# Designing a nanobody against a bacterial DUF6883 domain-containing protein

The target is a DUF6883 domain-containing protein from Bacteria, and the binder is a nanobody. Residues are numbered sequentially along each chain.

Target sequence: MNRLPNAYLAVVDESKVNAYLLSESHPAGRAKAAFFRRHGFRVAAWEVLRDALIVHGRTADVVSTIETPFGTKYILEGTLAAPDGRSPRLRTVWFVTTGETSLRLVTAYPAVGGEK

Starting nanobody sequence: QVQLQESGGGLVQAGGSLRLSCAASGYSISDYPVGWYRQAPGKEREFVAAISRRGNTNYADSVKGRFTISRDNAKNTVYLQMNSLKPEDTAVYYCAALTLQYGERLYWGQGTQVTVSS

This is the structural model for those sequences.
Amino acid sequence: MNRLPNAYLAVVDESKVNAYLLSESHPAGRAKAAFFRRHGFRVAAWEVLRDALIVHGRTADVVSTIETPFGTKYILEGTLAAPDGRSPRLRTVWFVTTGETSLRLVTAYPAVGGEK
Amino acid sequence: QVQLQESGGGLVQAGGSLRLSCAASGYSISDYPVGWYRQAPGKEREFVAAISRRGNTNYADSVKGRFTISRDNAKNTVYLQMNSLKPEDTAVYYCAALTLQYGERLYWGQGTQVTVSS
Repeated sequence: MNRLPNAYLAVVDESKVNAYLLSESHPAGRAKAAFFRRHGFRVAAWEVLRDALIVHGRTADVVSTIETPFGTKYILEGTLAAPDGRSPRLRTVWFVTTGETSLRLVTAYPAVGGEK
Repeated sequence: QVQLQESGGGLVQAGGSLRLSCAASGYSISDYPVGWYRQAPGKEREFVAAISRRGNTNYADSVKGRFTISRDNAKNTVYLQMNSLKPEDTAVYYCAALTLQYGERLYWGQGTQVTVSS
């Protein structure tokens, strides 16, 4: 089982959730917002999505690790516990800057083939 | 809009020094890593140095001990101090900023020419 290193240091900023992943107006985020909102996530309780993404970061499998000069990118895949009672499969992308240990969420999206 | 503007390039004799600056706007360098890349004619752009939000640095092996990356968050500016310059350091130097706010995005400056003569 390949887990995210130092997962207890995972961070999901409020702006990541409210200005991107749940934003209906952000060009890169609105398809993601449609997905999360369909599963019951809402801006008014953004902490519910934050906490679900942190749990995903701690429990999902690392399916890809990409080394870059700025740091290491991890792609995780696993289930997301959602307010609608479903557990859709989700990919999350986490980044740790070279020389640091705290992980920052980059993005999240339905897993490839998850539309079934 | 993220904009990066390099300055400080020029012609210098081998063994000399230059200090490059990269002024950022529409972006806070205190939030994300910033770095320098370079590209010599006919070659791929290569990594030179990076500095994290917390000040941790990373250097290409070819420049370790000669180049120092630093930043001044109050001026929103990143510096590359280049000492003991060699003809092999001749290239266009690019400032690069990685943002993670809305997915992964890498922004580039216009570049500044550094020419090291024998």

Structures and outcomes alike are computed from modelled interfaces; none has been measured in an experiment.

## Gly35Phe + Leu100Ser

The Gly35Phe + Leu100Ser variant is likely to bind the target far less avidly than the best design so far, which at this point is the starting nanobody. It is set aside.

Leu100, in CDR3, packs against the target's Phe95 and Val106, while its backbone hydrogen-bonds to the target's Lys16. Gly35, in CDR1, only grazes the target's Phe70. The model finds no trustworthy placement for either new side chain. Serine is small and polar, so it probably makes a poor partner for Phe95 and Val106, but the pair does not show how much of the loss belongs to Phe35.

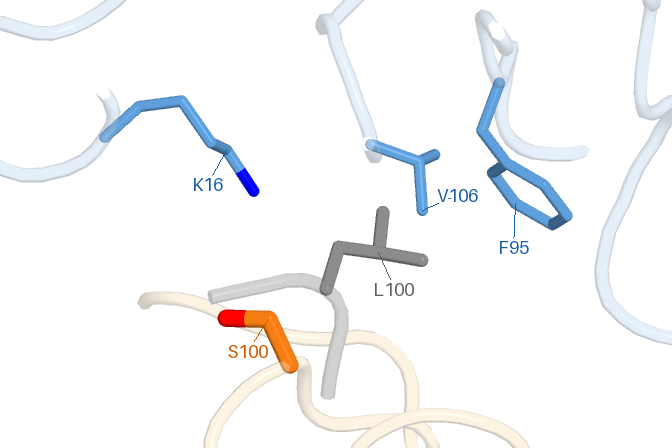
Close-up of Leu100Ser laid onto the earlier design's pose, with the old side chain gray, the new one orange and the target's Lys16, Phe95 and Val106 blue. These views use one predicted model apiece and draw its polar contacts as dashes; a bond that most other predictions lack is treated as absent in the text.

## Asp31Arg + Arg53Lys

With Asp31Arg + Arg53Lys, this binder is predicted to grip the target about the same. The starting nanobody remains the best design so far.

Asp31, in CDR1, offers a backbone hydrogen bond to the target's Arg104, and Arg31 keeps no lasting contact there. Arg53, in CDR2, sits near that same Arg104, positive beside positive, and Lys53 does likewise. Since lysine carries the same charge as arginine, little probably changes at position 53. The lost hydrogen bond at position 31 has no visible cost in this pair.

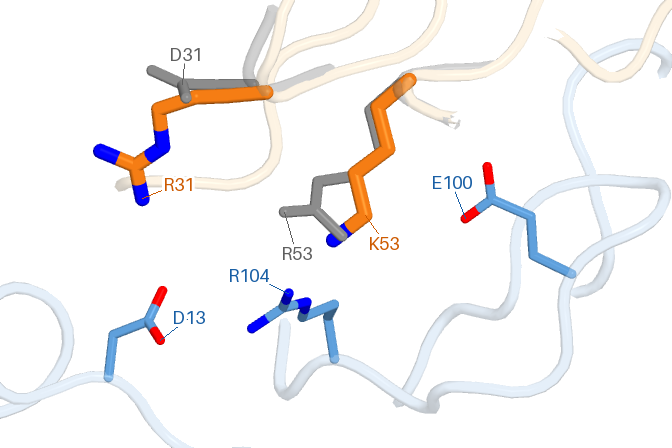
Close-up of Arg53Lys and Asp31Arg, with the target's Asp13, Glu100 and Arg104.

## Val34Pro

In the computed complex, the target associates less readily with the Val34Pro variant than with the best design so far. The mutation is not kept.

Val34, in CDR1, lightly touches the target's Phe70, and Pro34 has no lasting contact. The larger changes are next door: Pro33 loses its packing on the target's Phe70 and Thr97, and the framework residue Phe47 loses Pro69. In exchange, Tyr32 gains a hydrogen bond to the target's Arg104, and Arg53 now packs on that residue. The lost nonpolar contacts probably outweigh these gains.

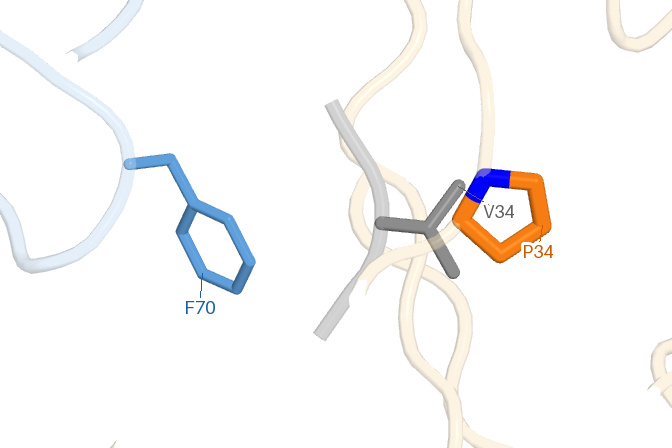
Close-up of Val34Pro, with the target's Phe70.

## Leu106Pro

Following Leu106Pro, the binder–target complex shows strongly impaired binding in the prediction. The best design so far is unchanged.

Leu106 lies late in CDR3 and packs on the target's Phe70. With proline there, the model can no longer place the residue reliably. Proline is nonpolar too, so lost greasiness alone is an unlikely cause; its rigid ring may disturb the loop. This mutation was made alone, so the predicted loss belongs to it.

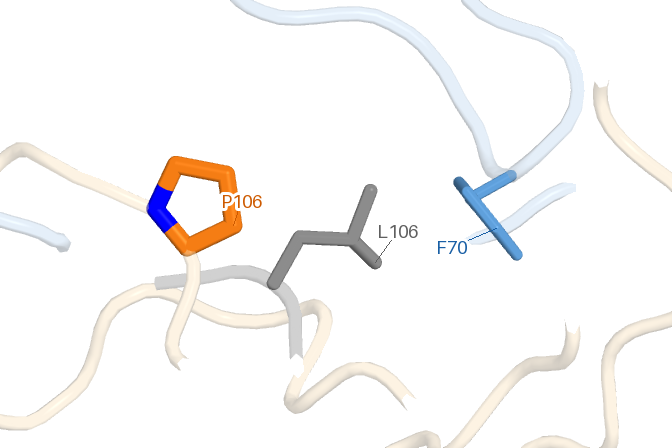
Close-up of Leu106Pro, with the target's Phe70.

## Gly103Leu

The Gly103Leu variant is likely to bind the target far less avidly than the best design so far, so Gly103 stays.

Gly103, in CDR3, comes close to the target's Tyr20, Val106 and Thr107 but makes only slight contact with them. The position of Leu103 cannot be modelled with confidence. Glycine has no side chain, and the likeliest explanation is that leucine needs more room than this spot offers. This, too, is a single mutation, which makes it clear evidence about the position.

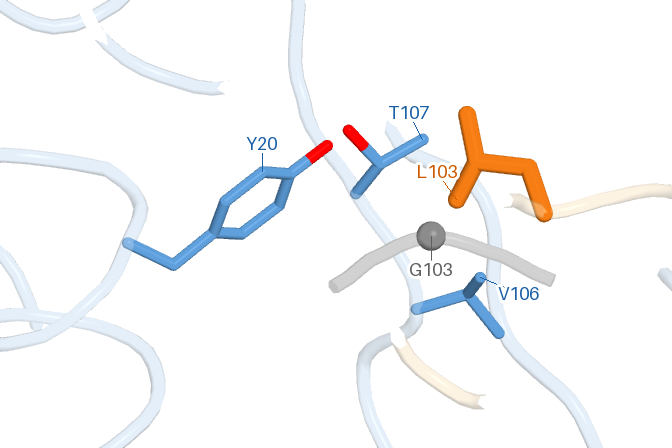
Close-up of Gly103Leu laid onto the earlier design's pose, with the target's Tyr20, Val106 and Thr107.

## Ser52Arg + Leu100Trp

With Ser52Arg + Leu100Trp, this binder is predicted to grip the target much worse. Neither mutation is carried forward.

Ser52, in CDR2, packs on the target's Thr97 and Glu100 and hydrogen-bonds to Glu100. Leu100 holds the target's Phe95 and Val106. Both replacements end up in uncertain positions. Tryptophan is nonpolar enough for Phe95 and Val106 but much bulkier than leucine, so size may be the problem. Arg52 could in principle attract Glu100, yet the pair still fares badly, and the two effects cannot be separated.

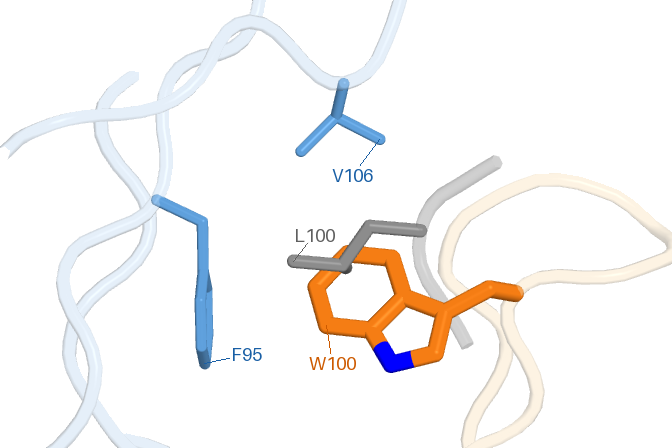
Close-up of Leu100Trp, with the target's Phe95 and Val106.

## Gln101Thr + Tyr102Ile

In the computed complex, the target associates far less readily with the Gln101Thr + Tyr102Ile variant than with the best design so far. The starting nanobody still leads.

These are neighbors in CDR3. The backbone of Gln101 hydrogen-bonds to the target's Lys16, and Tyr102 packs on the target's Tyr20 and His26. The model gives no dependable arrangement for Thr101 or Ile102. Isoleucine lacks the aromatic ring that tyrosine sets against Tyr20 and His26, which may account for part of the loss.

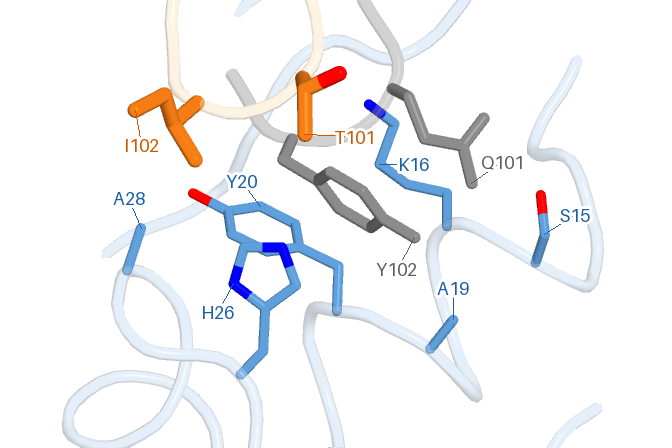
Close-up of Tyr102Ile and Gln101Thr, with target residues including Lys16, Tyr20 and His26.

## Pro33Leu + Arg54Gly

Following Pro33Leu + Arg54Gly, the binder–target complex shows improved binding in the prediction. Both mutations are kept, and this becomes the best design so far.

Leu33, in CDR1, packs on the target's Phe70 and Thr97 just as Pro33 did. Arg54, in CDR2, had packed on the target's Glu100 and bonded to it through its backbone; Gly54 scarcely meets it. Asn56 shifts its hydrogen bond from the backbone of the target's Gly99 to Glu100, and Leu106 loses its packing on Phe70. The contact tally does not clearly explain the gain, and the pair leaves the credit undivided.

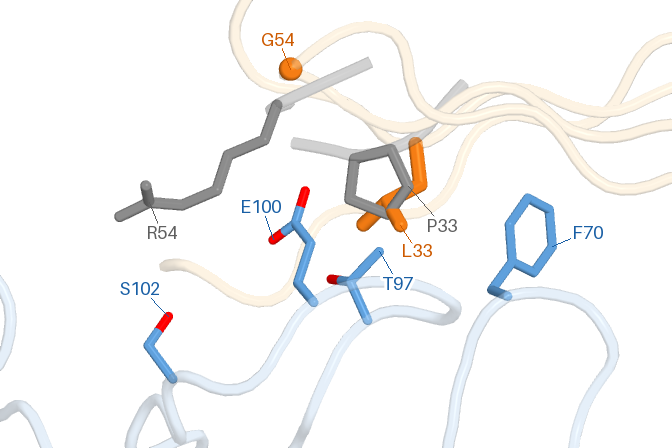
Close-up of Pro33Leu and Arg54Gly, with target residues including Phe70, Thr97 and Glu100.

## Arg53Asp + Gly103Pro

The Arg53Asp + Gly103Pro variant is likely to bind the target far less avidly than the best design so far. It is dropped.

Arg53 sits close to the target's Arg104, and Gly103 skims Tyr20, Val106 and Thr107. Neither new residue has a settled place in the model. On charge alone, Asp53 should suit Arg104 better than arginine does, so the fault may lie with Pro103, where a side chain again replaces glycine. The pair cannot confirm that.

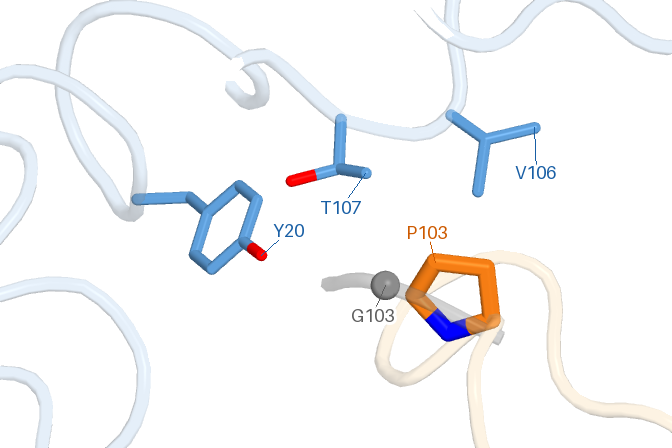
Close-up of Gly103Pro laid onto the earlier design's pose, with the target's Tyr20, Val106 and Thr107.

## Gly35Ala + Leu98Ile

With Gly35Ala + Leu98Ile, this binder is predicted to grip the target much worse. The Leu33 and Gly54 design stays in front.

Leu98, at the start of CDR3, packs on the target's Phe70 and Phe95; Gly35 lightly meets Phe70. Both changes look mild, yet the model loses confidence in where either residue goes. Isoleucine is as greasy as leucine but branches differently, so shape may matter here. Ala35 could equally be responsible.

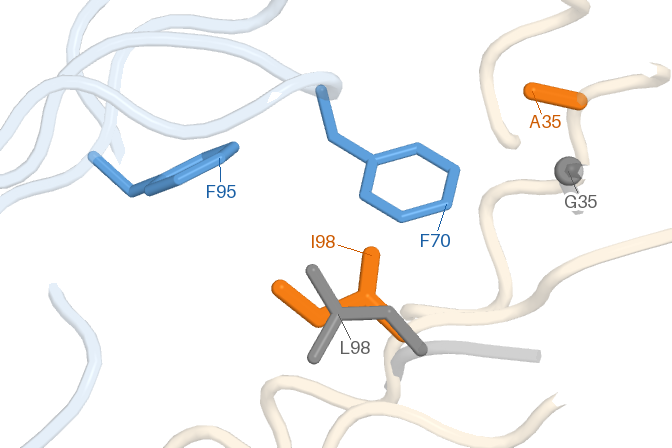
Close-up of Leu98Ile and Gly35Ala, with the target's Phe70 and Phe95.

## Leu98Arg + Leu100Phe

In the computed complex, the target associates far less readily with the Leu98Arg + Leu100Phe variant than with the best design so far. Both leucines are retained.

Leu98 covers the target's Phe70 and Phe95, while Leu100 packs on Phe95 and Val106 and bonds to Lys16 through its backbone. Neither replacement can be positioned with confidence. Arg98 would bring a positive charge to a nonpolar surface, a probable penalty, though Phe100 may contribute as well.

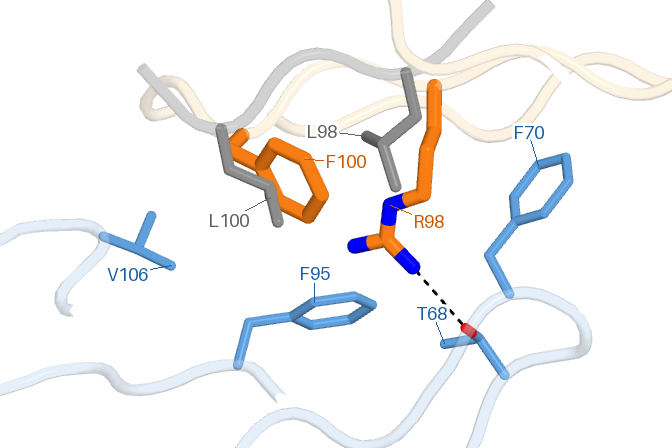
Close-up of Leu100Phe and Leu98Arg, with target residues including Phe70, Phe95 and Val106.

## Arg53Asn + Asn56Asp

Following Arg53Asn + Asn56Asp, the binder–target complex shows strongly impaired binding in the prediction. The best design so far does not change.

Arg53 had been near the target's Arg104, and Asn53 makes no lasting contact. Asn56 had hydrogen-bonded to the target's Glu100; Asp56 packs on Gly99 instead, with its negative charge close to that of Glu100. Ser52 also loses its hydrogen bond to Glu100. Repulsion between the two acids is a plausible cause, although Asn53 was changed at the same time.

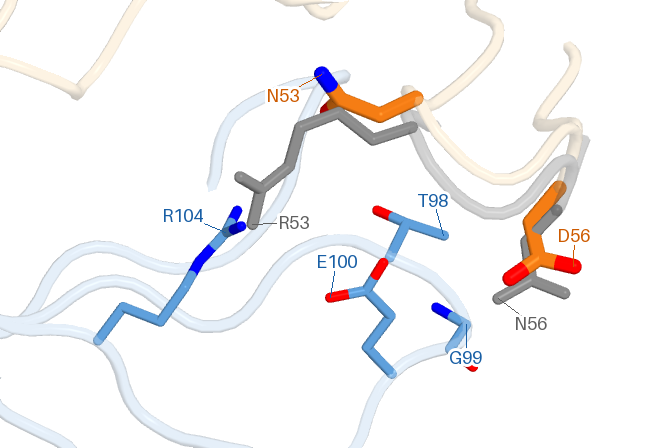
Close-up of Asn56Asp and Arg53Asn, with the target's Thr98, Gly99, Glu100 and Arg104.

## Leu33Glu + Thr99Arg

The Leu33Glu + Thr99Arg variant is likely to bind the target far less avidly than the best design so far. Leu33 and Thr99 remain.

Leu33 packs on the target's Phe70 and Thr97, whereas Thr99, in CDR3, has no lasting contact with the target. The model cannot settle either new side chain. A charged glutamate is probably a poor match for the ring of Phe70, but Arg99 may share the blame.

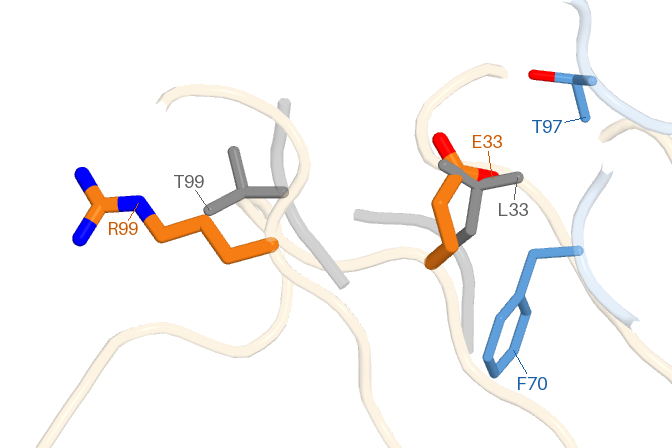
Close-up of Leu33Glu and Thr99Arg, with the target's Phe70 and Thr97.

## Tyr32Leu + Arg53Thr

With Tyr32Leu + Arg53Thr, this binder is predicted to grip the target better. Both mutations are carried forward in the new best design so far.

Neither Tyr32 nor Leu32 makes a lasting contact with the target. Arg53 had placed its positive charge near the target's Arg104, and Thr53 removes it without forming a steady contact of its own. Nearby, Leu33 adds packing on the target's Phe95. Relief from like-charge repulsion may help, but the contribution of Leu32 is not isolated.

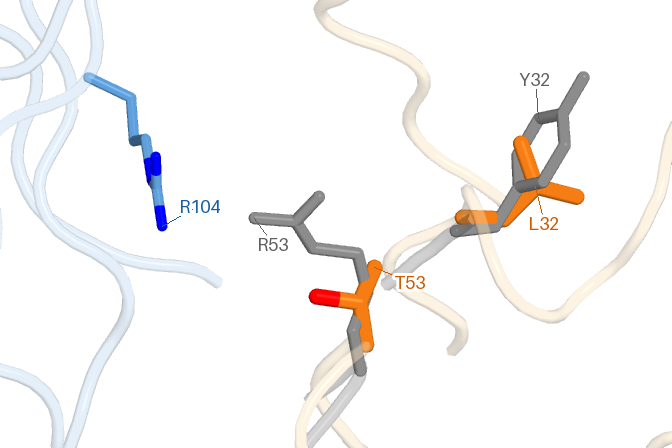
Close-up of Arg53Thr and Tyr32Leu, with the target's Arg104.

## Val34Pro, on the new background

In the computed complex, the target associates more readily with the Val34Pro variant than with the best design so far. Pro34 is kept, giving a new best.

Pro34 touches the target's Phe70 as lightly as Val34 did. The differences appear in CDR2: Thr53 and the backbone of Gly54 each gain a hydrogen bond to the target's Glu100, and Asn56 packs on Gly99. Asn56 gives up its own bond to Glu100, and Asn58 its packing on Thr98. The new bonds to Glu100 may explain the gain. The same mutation was predicted to hurt when Tyr32, Pro33, Arg53 and Arg54 were present, so its value depends on its surroundings.

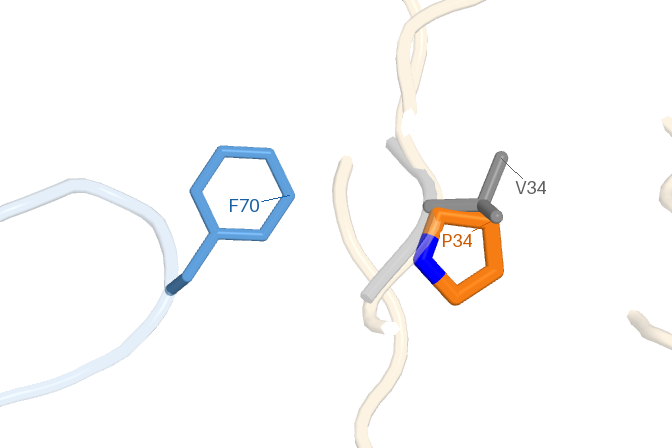
Close-up of Val34Pro, with the target's Phe70.

## Ser28Thr + Thr99Ser

Following Ser28Thr + Thr99Ser, the binder–target complex shows essentially unchanged binding in the prediction. The Pro34 design remains the best.

Ser28, in CDR1, and Thr99, in CDR3, make no lasting contact with the target, and neither do their replacements. Serine and threonine are both small and carry a hydroxyl, so a minor effect is unsurprising. Gln101 does lose a hydrogen bond to the target's Asp13, with no clear cost.

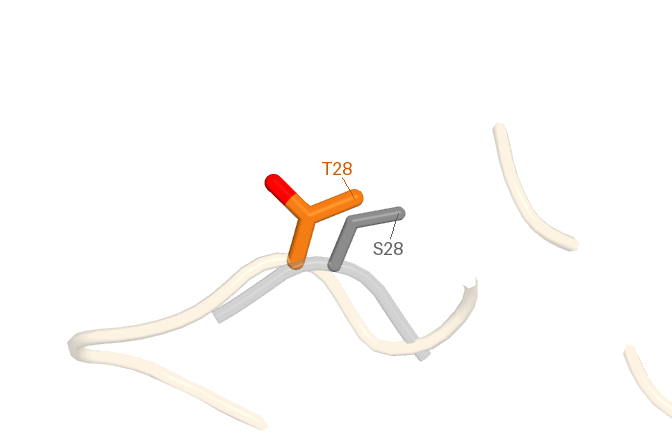
Close-up of Ser28Thr, where no target residue is close enough to be drawn.

## The best design overall

The best design carries Tyr32Leu, Pro33Leu, Val34Pro, Arg53Thr and Arg54Gly. It is predicted to bind far better than the starting nanobody, with moderate confidence in its modelled interface.

Best nanobody sequence: QVQLQESGGGLVQAGGSLRLSCAASGYSISDLLPGWYRQAPGKEREFVAAISTGGNTNYADSVKGRFTISRDNAKNTVYLQMNSLKPEDTAVYYCAALTLQYGERLYWGQGTQVTVSS

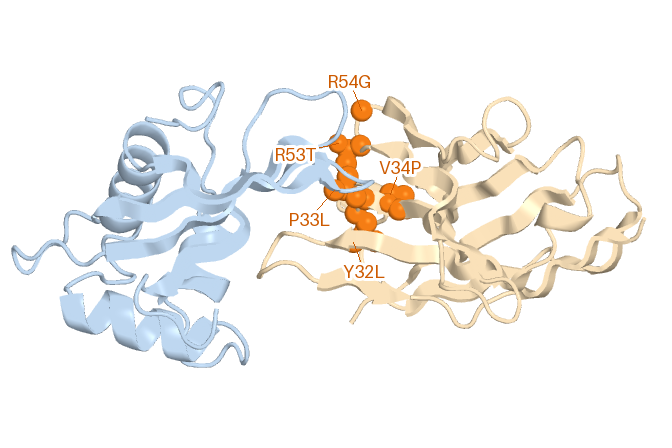
The whole final complex, with the target pale blue, the binder pale orange and the side chains that differ from the start shown as orange spheres.

## What this target wants from a binder

The predictions favor a nonpolar core facing the target's Phe70, Phe95 and Val106. Binder positions 98, 100 and 106 fill it with leucine. Proline at 106 is clearly disfavored. Serine, tryptophan and phenylalanine at 100, and isoleucine and arginine at 98, all appear in variants predicted to be much weaker, though always beside a second mutation. Leucine also suits position 33, while glutamate there looks risky.

Position 103 favors glycine: leucine alone is predicted to be very costly, and proline does no better in a pair. Glycine at 35 is also the safer choice, though its replacements were never tested alone. Nearby, Tyr102 packs on the target's Ala19, Tyr20 and His26, and Glu104 forms a salt bridge with Lys73. An aromatic side chain and an acidic one are reasonable choices at these positions, although position 104 was never varied.

Around the target's Glu100 and Arg104, small or uncharged CDR2 residues fare best: Thr53 and Gly54 both reach Glu100 in the final model. An acid at position 56 is best avoided, since it would sit near Glu100. Proline at 34 is favored only alongside the other changes in the final design, a reminder to retest a mutation when its neighbors change.